# A nanobody against a bacterial four-helix bundle

The target was a four-helix bundle protein from bacteria, possibly a single domain of a longer chain. The site lay mainly along its C-terminal helix, where a nonpolar patch sat between charged residues, and took in part of the neighbouring N-terminal segment.

Target sequence: MKLNSYKELIVWQKSIELVNEIYGLSSQMQRAAVIIPSNIAEGYRRNHRAEFIQFLAIAISSAAELETQLIICKQQYTDIDYSKAEALLDEIQRMLYVMISKLKDK

Starting nanobody: QVQLQESGGGLVQAGGSLRLSCAASGSIFSAYDYGWYRQAPGKQRELLASILSAGLIFYADSVKDRFTISRDNAKNTVYLQINSLKPEDTAVYYCNSEYYGRYSPPLEYWGQGTQVTVSS

Backbone model:
């Protein structure tokens, strides 16, 4: 029972939601956020396990970059609530790690 | 603390079907990964199917065209549809739940198992 599209992946859906939470912040943060769902989608479309792992590795690297940018941003803009973006980013990173690990086990 | 309860096992004739259920309680169901395993007498426990919180599904090659894993977040239940059953599918079937936190050891929980017996 394969999914019809990368759009059915929960991690992709949550990464799109993260992009929306980042909208209106710096262009560097928006770029890092967009890279996450973009690479999940591209890796899935390749339909090869090794390539999927490579694109997921790019996505998780960009998630770490965005996490760093959020930490910096919180120190500078204390009146903005980042908790939803942080929760999504933590969940996405956890999901990406497990996906990579399980794909490598096959 | 996750508790897992399997049901739906039993005696079935070769070629038949069963739907196994795994009811989960005690935590946020959608955050966890679930798997179905089986263990026949004298054999090692084998992974049959996994469904990740991320949305990916994996099947063992031995069962991939006969078994279907799914989850129902509203009922906190994971299912395994097992079709075209063969005598070699006779085993105790176990539900497994895993949670991989970023900063802690993984959590792992097992159900008690449900017996599936396929008559020849």
């Amino acid at each position: 029972m394969k999914l019809n599209s990368y759009k059915e992946l929960i991690v992709w859906q949550k990464s799109i939601e993260l992009v929306n939470e980042i909208y209106g912040l710096s262009s560097q943060m928006q770029r890092a956020a967009v890279i996450i769902p973009s690479n999940i989608a591209e890796g899935y479309r390749r339909n090869h396990r090794a390539e999927f792992i490579q694109f997921l590795a790019i996505a998780i690297s960009s998630a770490a970059e965005l996490e760093t940018q959020l930490i910096i941003c919180k120190q500078q803009y204390t009146d903005i609530d980042y908790s939803k973006a942080e929760a999504l980013l933590d969940e996405i990173q956890r999901m990406l790690y497990v996906m990579i690990s399980k794909l490598k086990d096959k | 603390q996750v508790q897992l309860q399997e049901s739906g096992g039993g005696l079935v004739q070769a070629g038949g079907s069963l739907r196994l259920s795994c009811a989960a309680s005690g935590s946020i169901f959608s955050a966890y990964d679930y798997g179905w395993y089986r263990q026949a007498p004298g054999k090692q426990r084998e992974l049959l199917a996994s469904i990740l919180s991320a949305g990916l599904i994996f099947y063992a090659d031995s069962v991939k065209d006969r078994f279907t894993i799914s989850r129902d977040n509203a009922k906190n239940t994971v299912y395994l549809q097992i079709n075209s059953l063969k005598p070699e599918d006779t085993a105790v079937y176990y539900c497994n739940s895993e949670y991989y936190g970023r900063y802690s050891p993984p959590l792992e929980y097992w159900g008690q198992g449900t017996q599936v017996t396929v008559s020849s």

Both chains are numbered sequentially, without an antibody numbering scheme. Every structure and every effect on binding came from a computer prediction, not an experiment. Each trial edited the best design so far, called the reference, and was compared with it.

## CDR3 and CDR2 along the C-terminal helix

The first trial was R102Q, in CDR3. The binder's Arg102 formed salt bridges with the target's Glu67 and Asp90, hydrogen-bonded to Gln93, and lay against Asp90, Gln93 and Arg94. The edit was predicted to be strongly deleterious. No reliable pose emerged, probably because glutamine, though polar, lacks the charge and reach to pair with those acids.

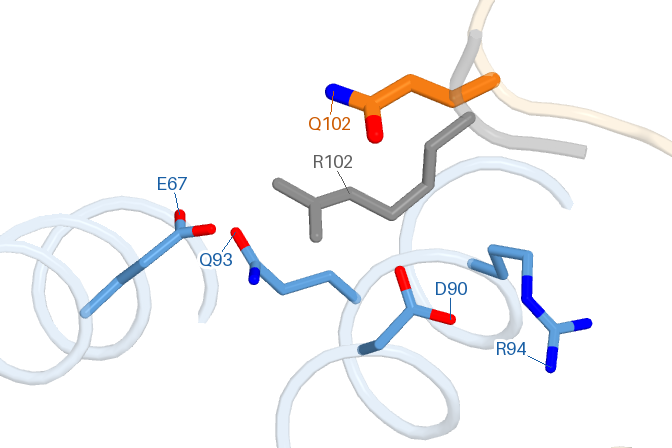
R102Q near the target's Glu67, Asp90, Gln93 and Arg94, with the old side chain gray, the new one orange and target residues blue. The close-ups each come from a single predicted structure, whose polar contacts are dashed; the description keeps to bonds found in a majority of the models.

Y59Q changed a CDR2 tyrosine that had a backbone hydrogen bond to the target's Lys106. The variant ranked about level with the reference and was not kept. Gln59 made no lasting contact, suggesting that the bond had contributed little.

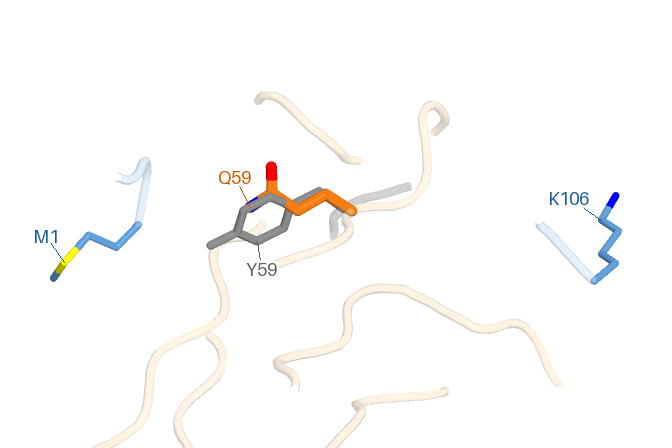
Y59Q with the target's Met1 and Lys106.

Next door, F58G removed a ring that rested on the target's Lys102, Leu103 and Lys106. This design ranked far lower, and the model could not place it with confidence. Glycine probably left that surface uncovered and may also have loosened the binder's strand.

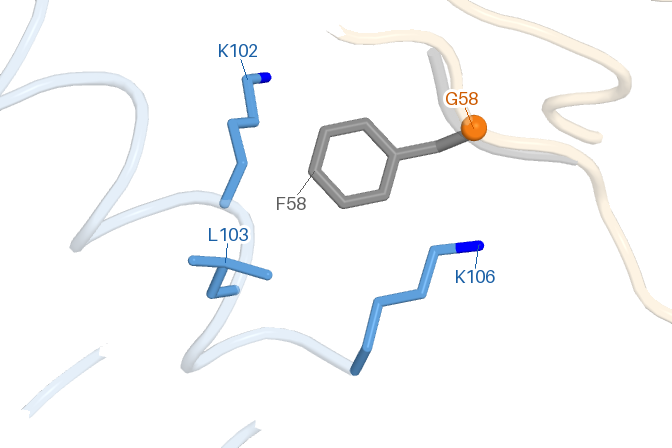
F58G laid onto the earlier design's pose, beside the target's Lys102, Leu103 and Lys106.

R102Y returned to the arginine that paired with the target's Glu67 and Asp90. The prediction was strongly deleterious, again without a dependable pose. Tyrosine offers bulk and a hydrogen-bonding group but, like glutamine, no positive charge, which was likely what this spot needed.

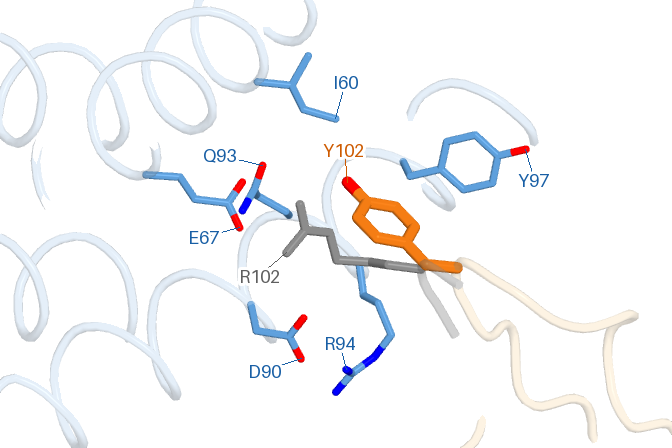
R102Y among the target's Ile60, Glu67, Asp90, Gln93, Arg94 and Tyr97.

Y100M replaced a CDR3 ring lying against the target's Val98. It ranked lower. Methionine still reached Val98, but the binder's Leu56 lost contact with the target's Phe52. A flexible chain may have braced the interface less well than a flat ring.

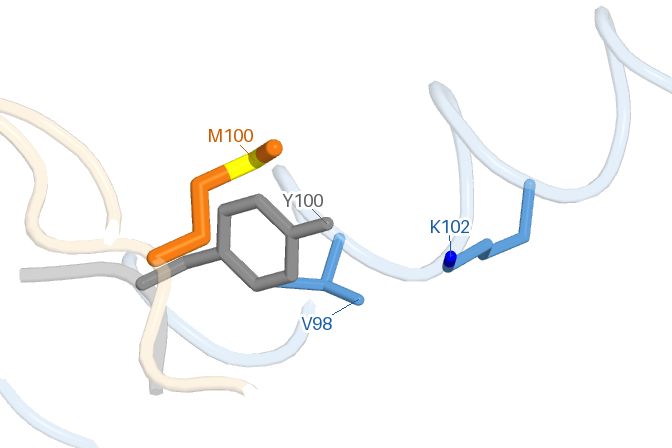
Y100M beside the target's Val98 and Lys102.

## The target's N-terminus and the far end of CDR3

I57F altered a CDR2 isoleucine that only grazed the target's Met1. The edit was predicted to be beneficial, and the variant became the reference. Phe57 settled against the target's Met1 and Leu3, and the binder's Tyr59 now also leaned on Met1. The larger ring apparently reached nonpolar surface that isoleucine had left unused.

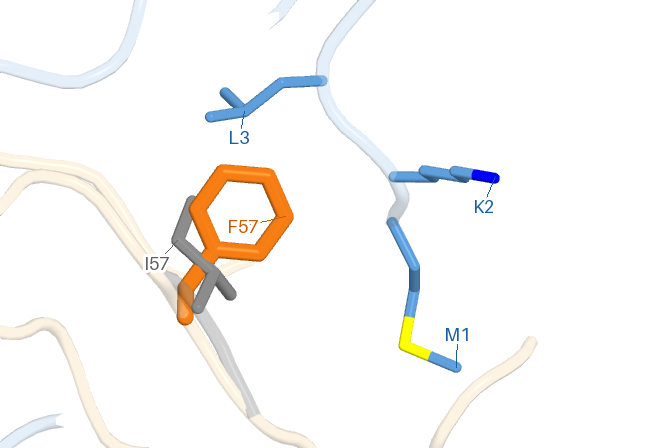
I57F with the target's Met1, Lys2 and Leu3.

P106K changed a CDR3 proline with no persistent target contact. It ranked higher and was carried forward alongside I57F. The new lysine made no stable contact either, so the contacts did not explain the gain. Loop flexibility or overall charge might have played a part.

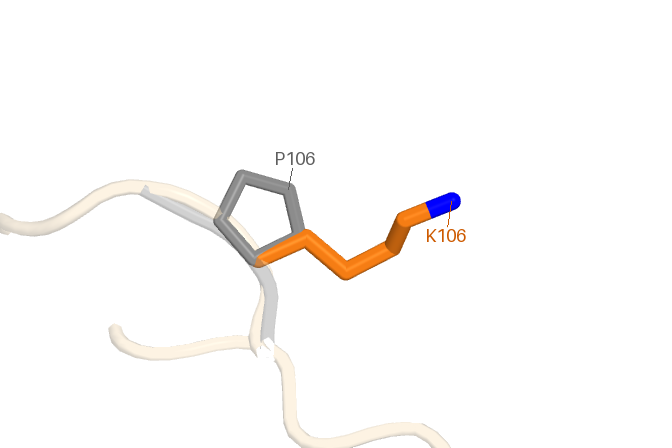
P106K, with no target residue close enough to be drawn.

## The CDR2 turn and the contact at Arg94

A54S added a hydroxyl in the CDR2 turn. Ala54 made backbone-to-backbone hydrogen bonds with the target's Ile10 and Val11, and nestled against Val11, Met95 and Met99. The edit was predicted to be neutral, so alanine stayed. Serine preserved all these contacts, and the binder's Leu56 picked up the target's Leu103. There seemed to be room for a hydroxyl, but little reward for it.

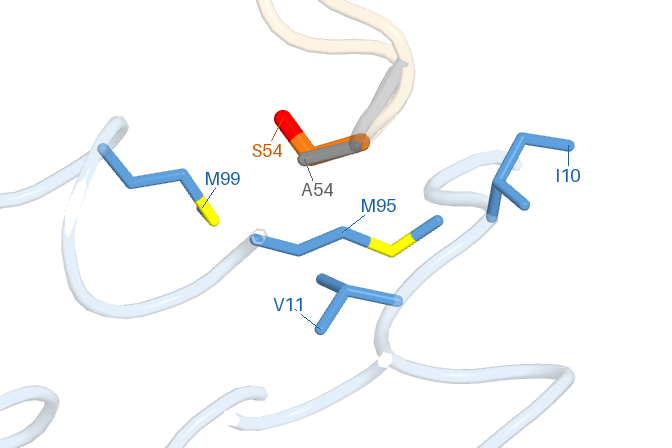
A54S against the target's Ile10, Val11, Met95 and Met99.

A54T put threonine in place of the same alanine, between the target's Val11, Met95 and Met99. This variant ranked far lower and yielded no trustworthy pose. Threonine is only a methyl group larger than serine, but branching so near the backbone probably crowded the turn away from its hydrogen-bond partners.

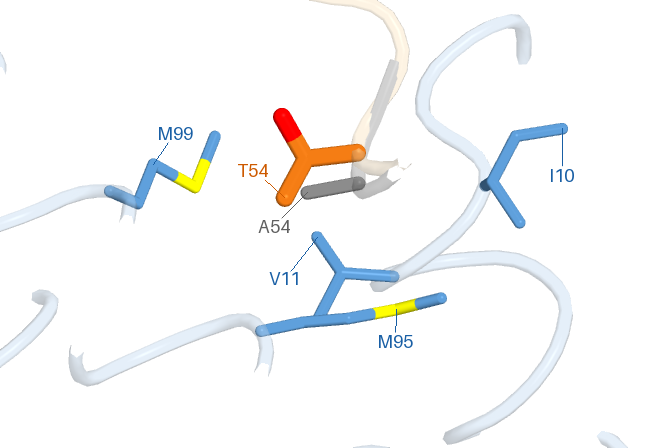
A54T with the target's Ile10, Val11, Met95 and Met99.

In CDR3, Y99N replaced a tyrosine that lay against the target's Arg94 and hydrogen-bonded to it. The predicted effect was deleterious. Asn99 only brushed Arg94, which instead formed a salt bridge with the binder's Asp33 and a backbone hydrogen bond with Tyr100. The binder's Leu56 also reached the target's Leu103. However, the binder's Arg102 lost its bonds to Glu67, Asp90 and Gln93, suggesting that the tyrosine had helped hold CDR3 in position.

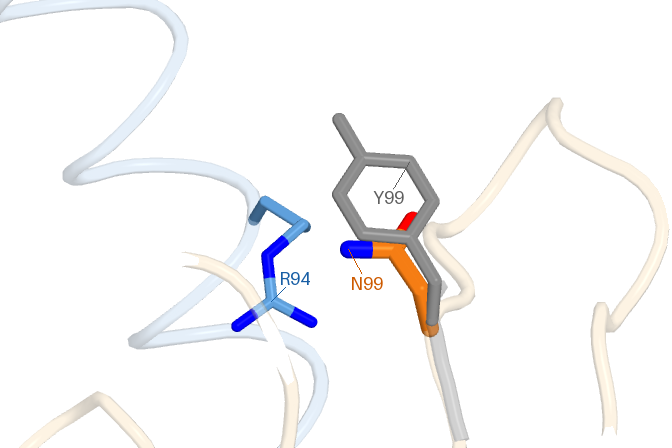
Y99N beside the target's Arg94.

Back in the turn, G55V gave a side chain to a glycine that lightly touched the target's Leu3, Leu9 and Ile10. The design fell far below the reference in rank, with no convincing pose. Although those neighbours are nonpolar, valine may have lacked room, or been unable to adopt the backbone angles open to glycine.

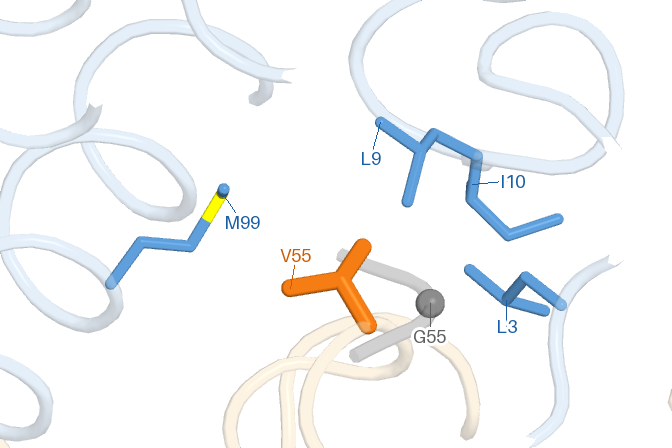
G55V near the target's Leu3, Leu9, Ile10 and Met99.

## The CDR2 strand

F58L exchanged a ring, by then resting on the target's Lys102 and Leu103, for a smaller aliphatic group. It ranked higher and joined I57F and P106K in the reference. Leu58 kept the contact with Lys102, while the binder's Leu56 took over Leu103. Leucine plausibly still covered the lysine's hydrocarbon stem while letting its neighbour settle closer.

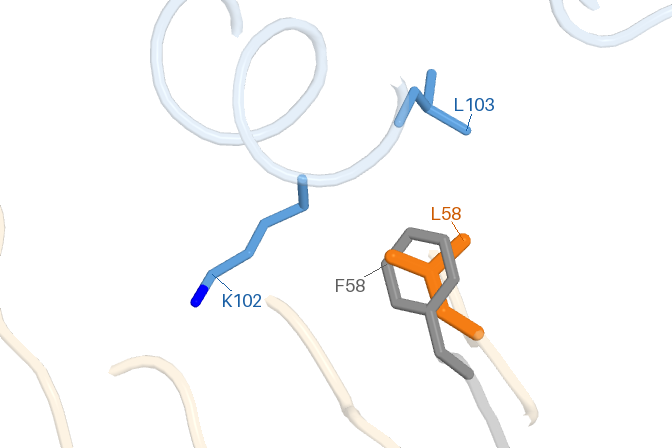
F58L beside the target's Lys102 and Leu103.

L58H then replaced that leucine, which lay on the target's Lys102. Histidine was predicted to be strongly deleterious, and the pose became uncertain. Taken with the glycine result, this suggested that the position needed nonpolar bulk, which a polar ring supplied poorly.

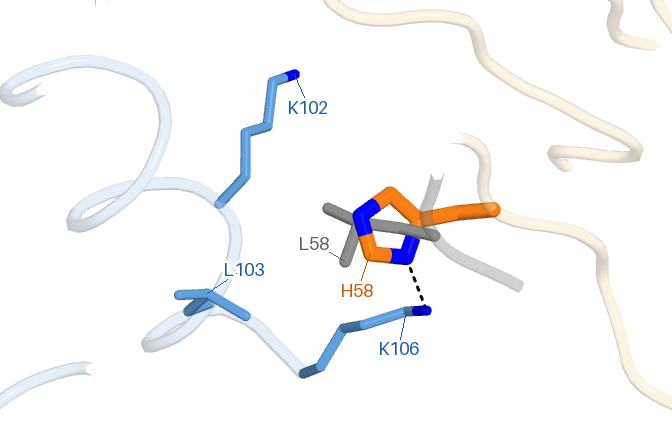
L58H with the target's Lys102, Leu103 and Lys106.

F57Y added a hydroxyl to the ring covering the target's Met1 and Leu3. The ranking was essentially unchanged, and phenylalanine was retained. Tyr57 stayed on Leu3 but no longer pressed against Met1, so the aromatic ring seemed to matter more than its tip.

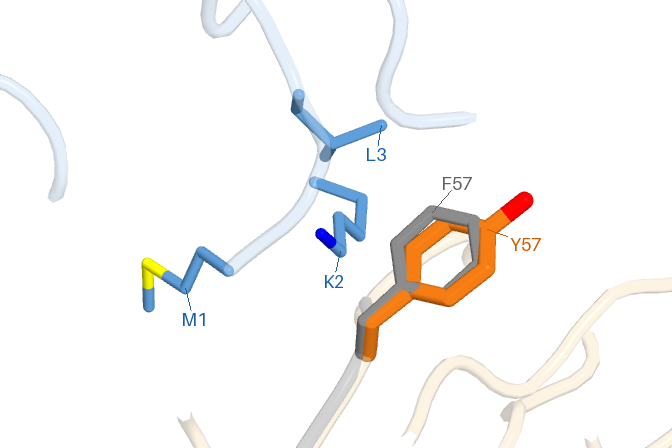
F57Y near the target's Met1, Lys2 and Leu3.

## The patch around Met95, Val98 and Met99

A54W introduced tryptophan where alanine hydrogen-bonded to the backbone of the target's Ile10 and Val11 and sat against Val11, Met95 and Met99. It ranked far lower. The model found no credible pose, most likely because the indole could not fit this shallow recess.

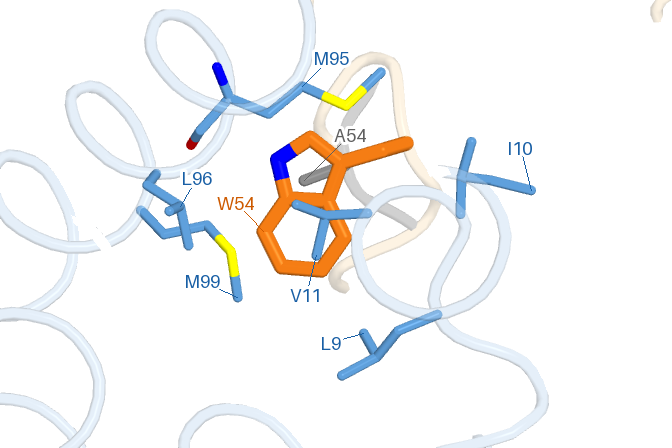
A54W laid onto the earlier design's pose, among the target's Leu9, Ile10, Val11, Met95, Leu96 and Met99.

A54M placed an unbranched, flexible side chain in the same recess. It too was predicted to be strongly deleterious. Met54 kept alanine's packing partners and added the target's Val98, but lost the backbone bond to Val11. The binder's Leu52 came away from Val98 and Met99, and Leu56 from Leu9. The longer chain appeared to prop CDR2 off the surface.

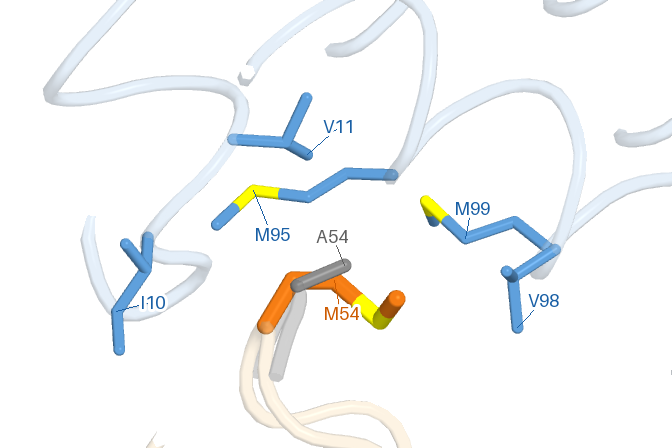
A54M with the target's Ile10, Val11, Met95, Val98 and Met99.

In CDR1, D33E lengthened an aspartate that made only glancing contact with the target's Val98. The variant ranked far below the reference. Glu33 now lay against Val98, while the binder's Leu52 lost that contact. Putting a charged residue where leucine had covered nonpolar surface was probably a poor exchange.

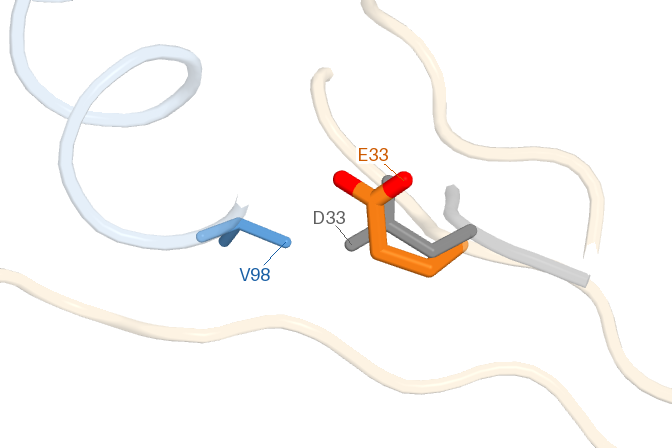
D33E beside the target's Val98.

## The complex as a whole

The best design carried I57F/F58L/P106K. It ranked far higher than the start, with a confidently predicted interface.

Final nanobody: QVQLQESGGGLVQAGGSLRLSCAASGSIFSAYDYGWYRQAPGKQRELLASILSAGLFLYADSVKDRFTISRDNAKNTVYLQINSLKPEDTAVYYCNSEYYGRYSPKLEYWGQGTQVTVSS

In this model, the target's Met1 also lay against the binder's framework residues Thr68 and Ser70, and its backbone hydrogen-bonded to Tyr59 and Ile69. The binder's Tyr100 spanned the target's Tyr97, Val98 and Lys102.

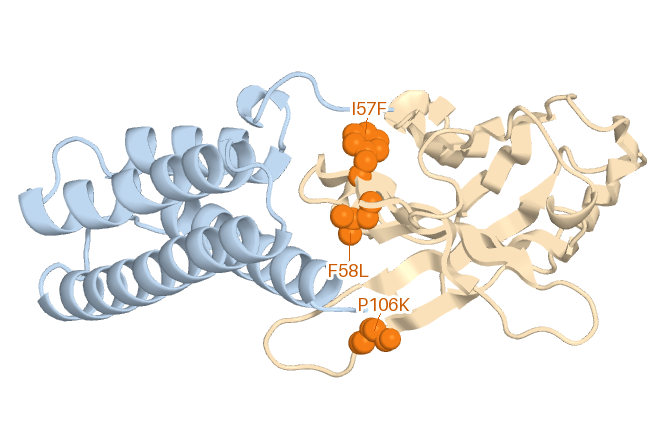
The final complex, with the target pale blue, the binder pale orange and side chains that differ from the start shown as orange spheres.

## What this target wants from a binder

In CDR3, the predictions favored arginine at binder position 102, facing the target's Glu67 and Asp90, and tyrosines at 99 and 100, over Arg94 and Val98. They preferred lysine to proline at binder position 106, for no clear reason. The binder's Glu98 paired with the target's Lys102 in both the starting and final models, but was never varied.

In CDR2, they favored a compact turn, with alanine or serine at 54 and glycine at 55, keeping the binder's backbone against the target's Ile10 and Val11. The binder's Leu52 and Leu56, also unvaried, covered the nonpolar patch around the target's Met99. An aromatic ring was preferred at binder position 57, near the target's N-terminus, and leucine at 58, on the stem of Lys102. Position 59 tolerated glutamine in the starting design.

The changes to avoid, on these predictions, were removing the charge at binder position 102, swapping out the tyrosines at 99 and 100, adding bulk or branching at 54 or 55, placing glycine or histidine at 58, and extending the acid at 33 onto the target's Val98.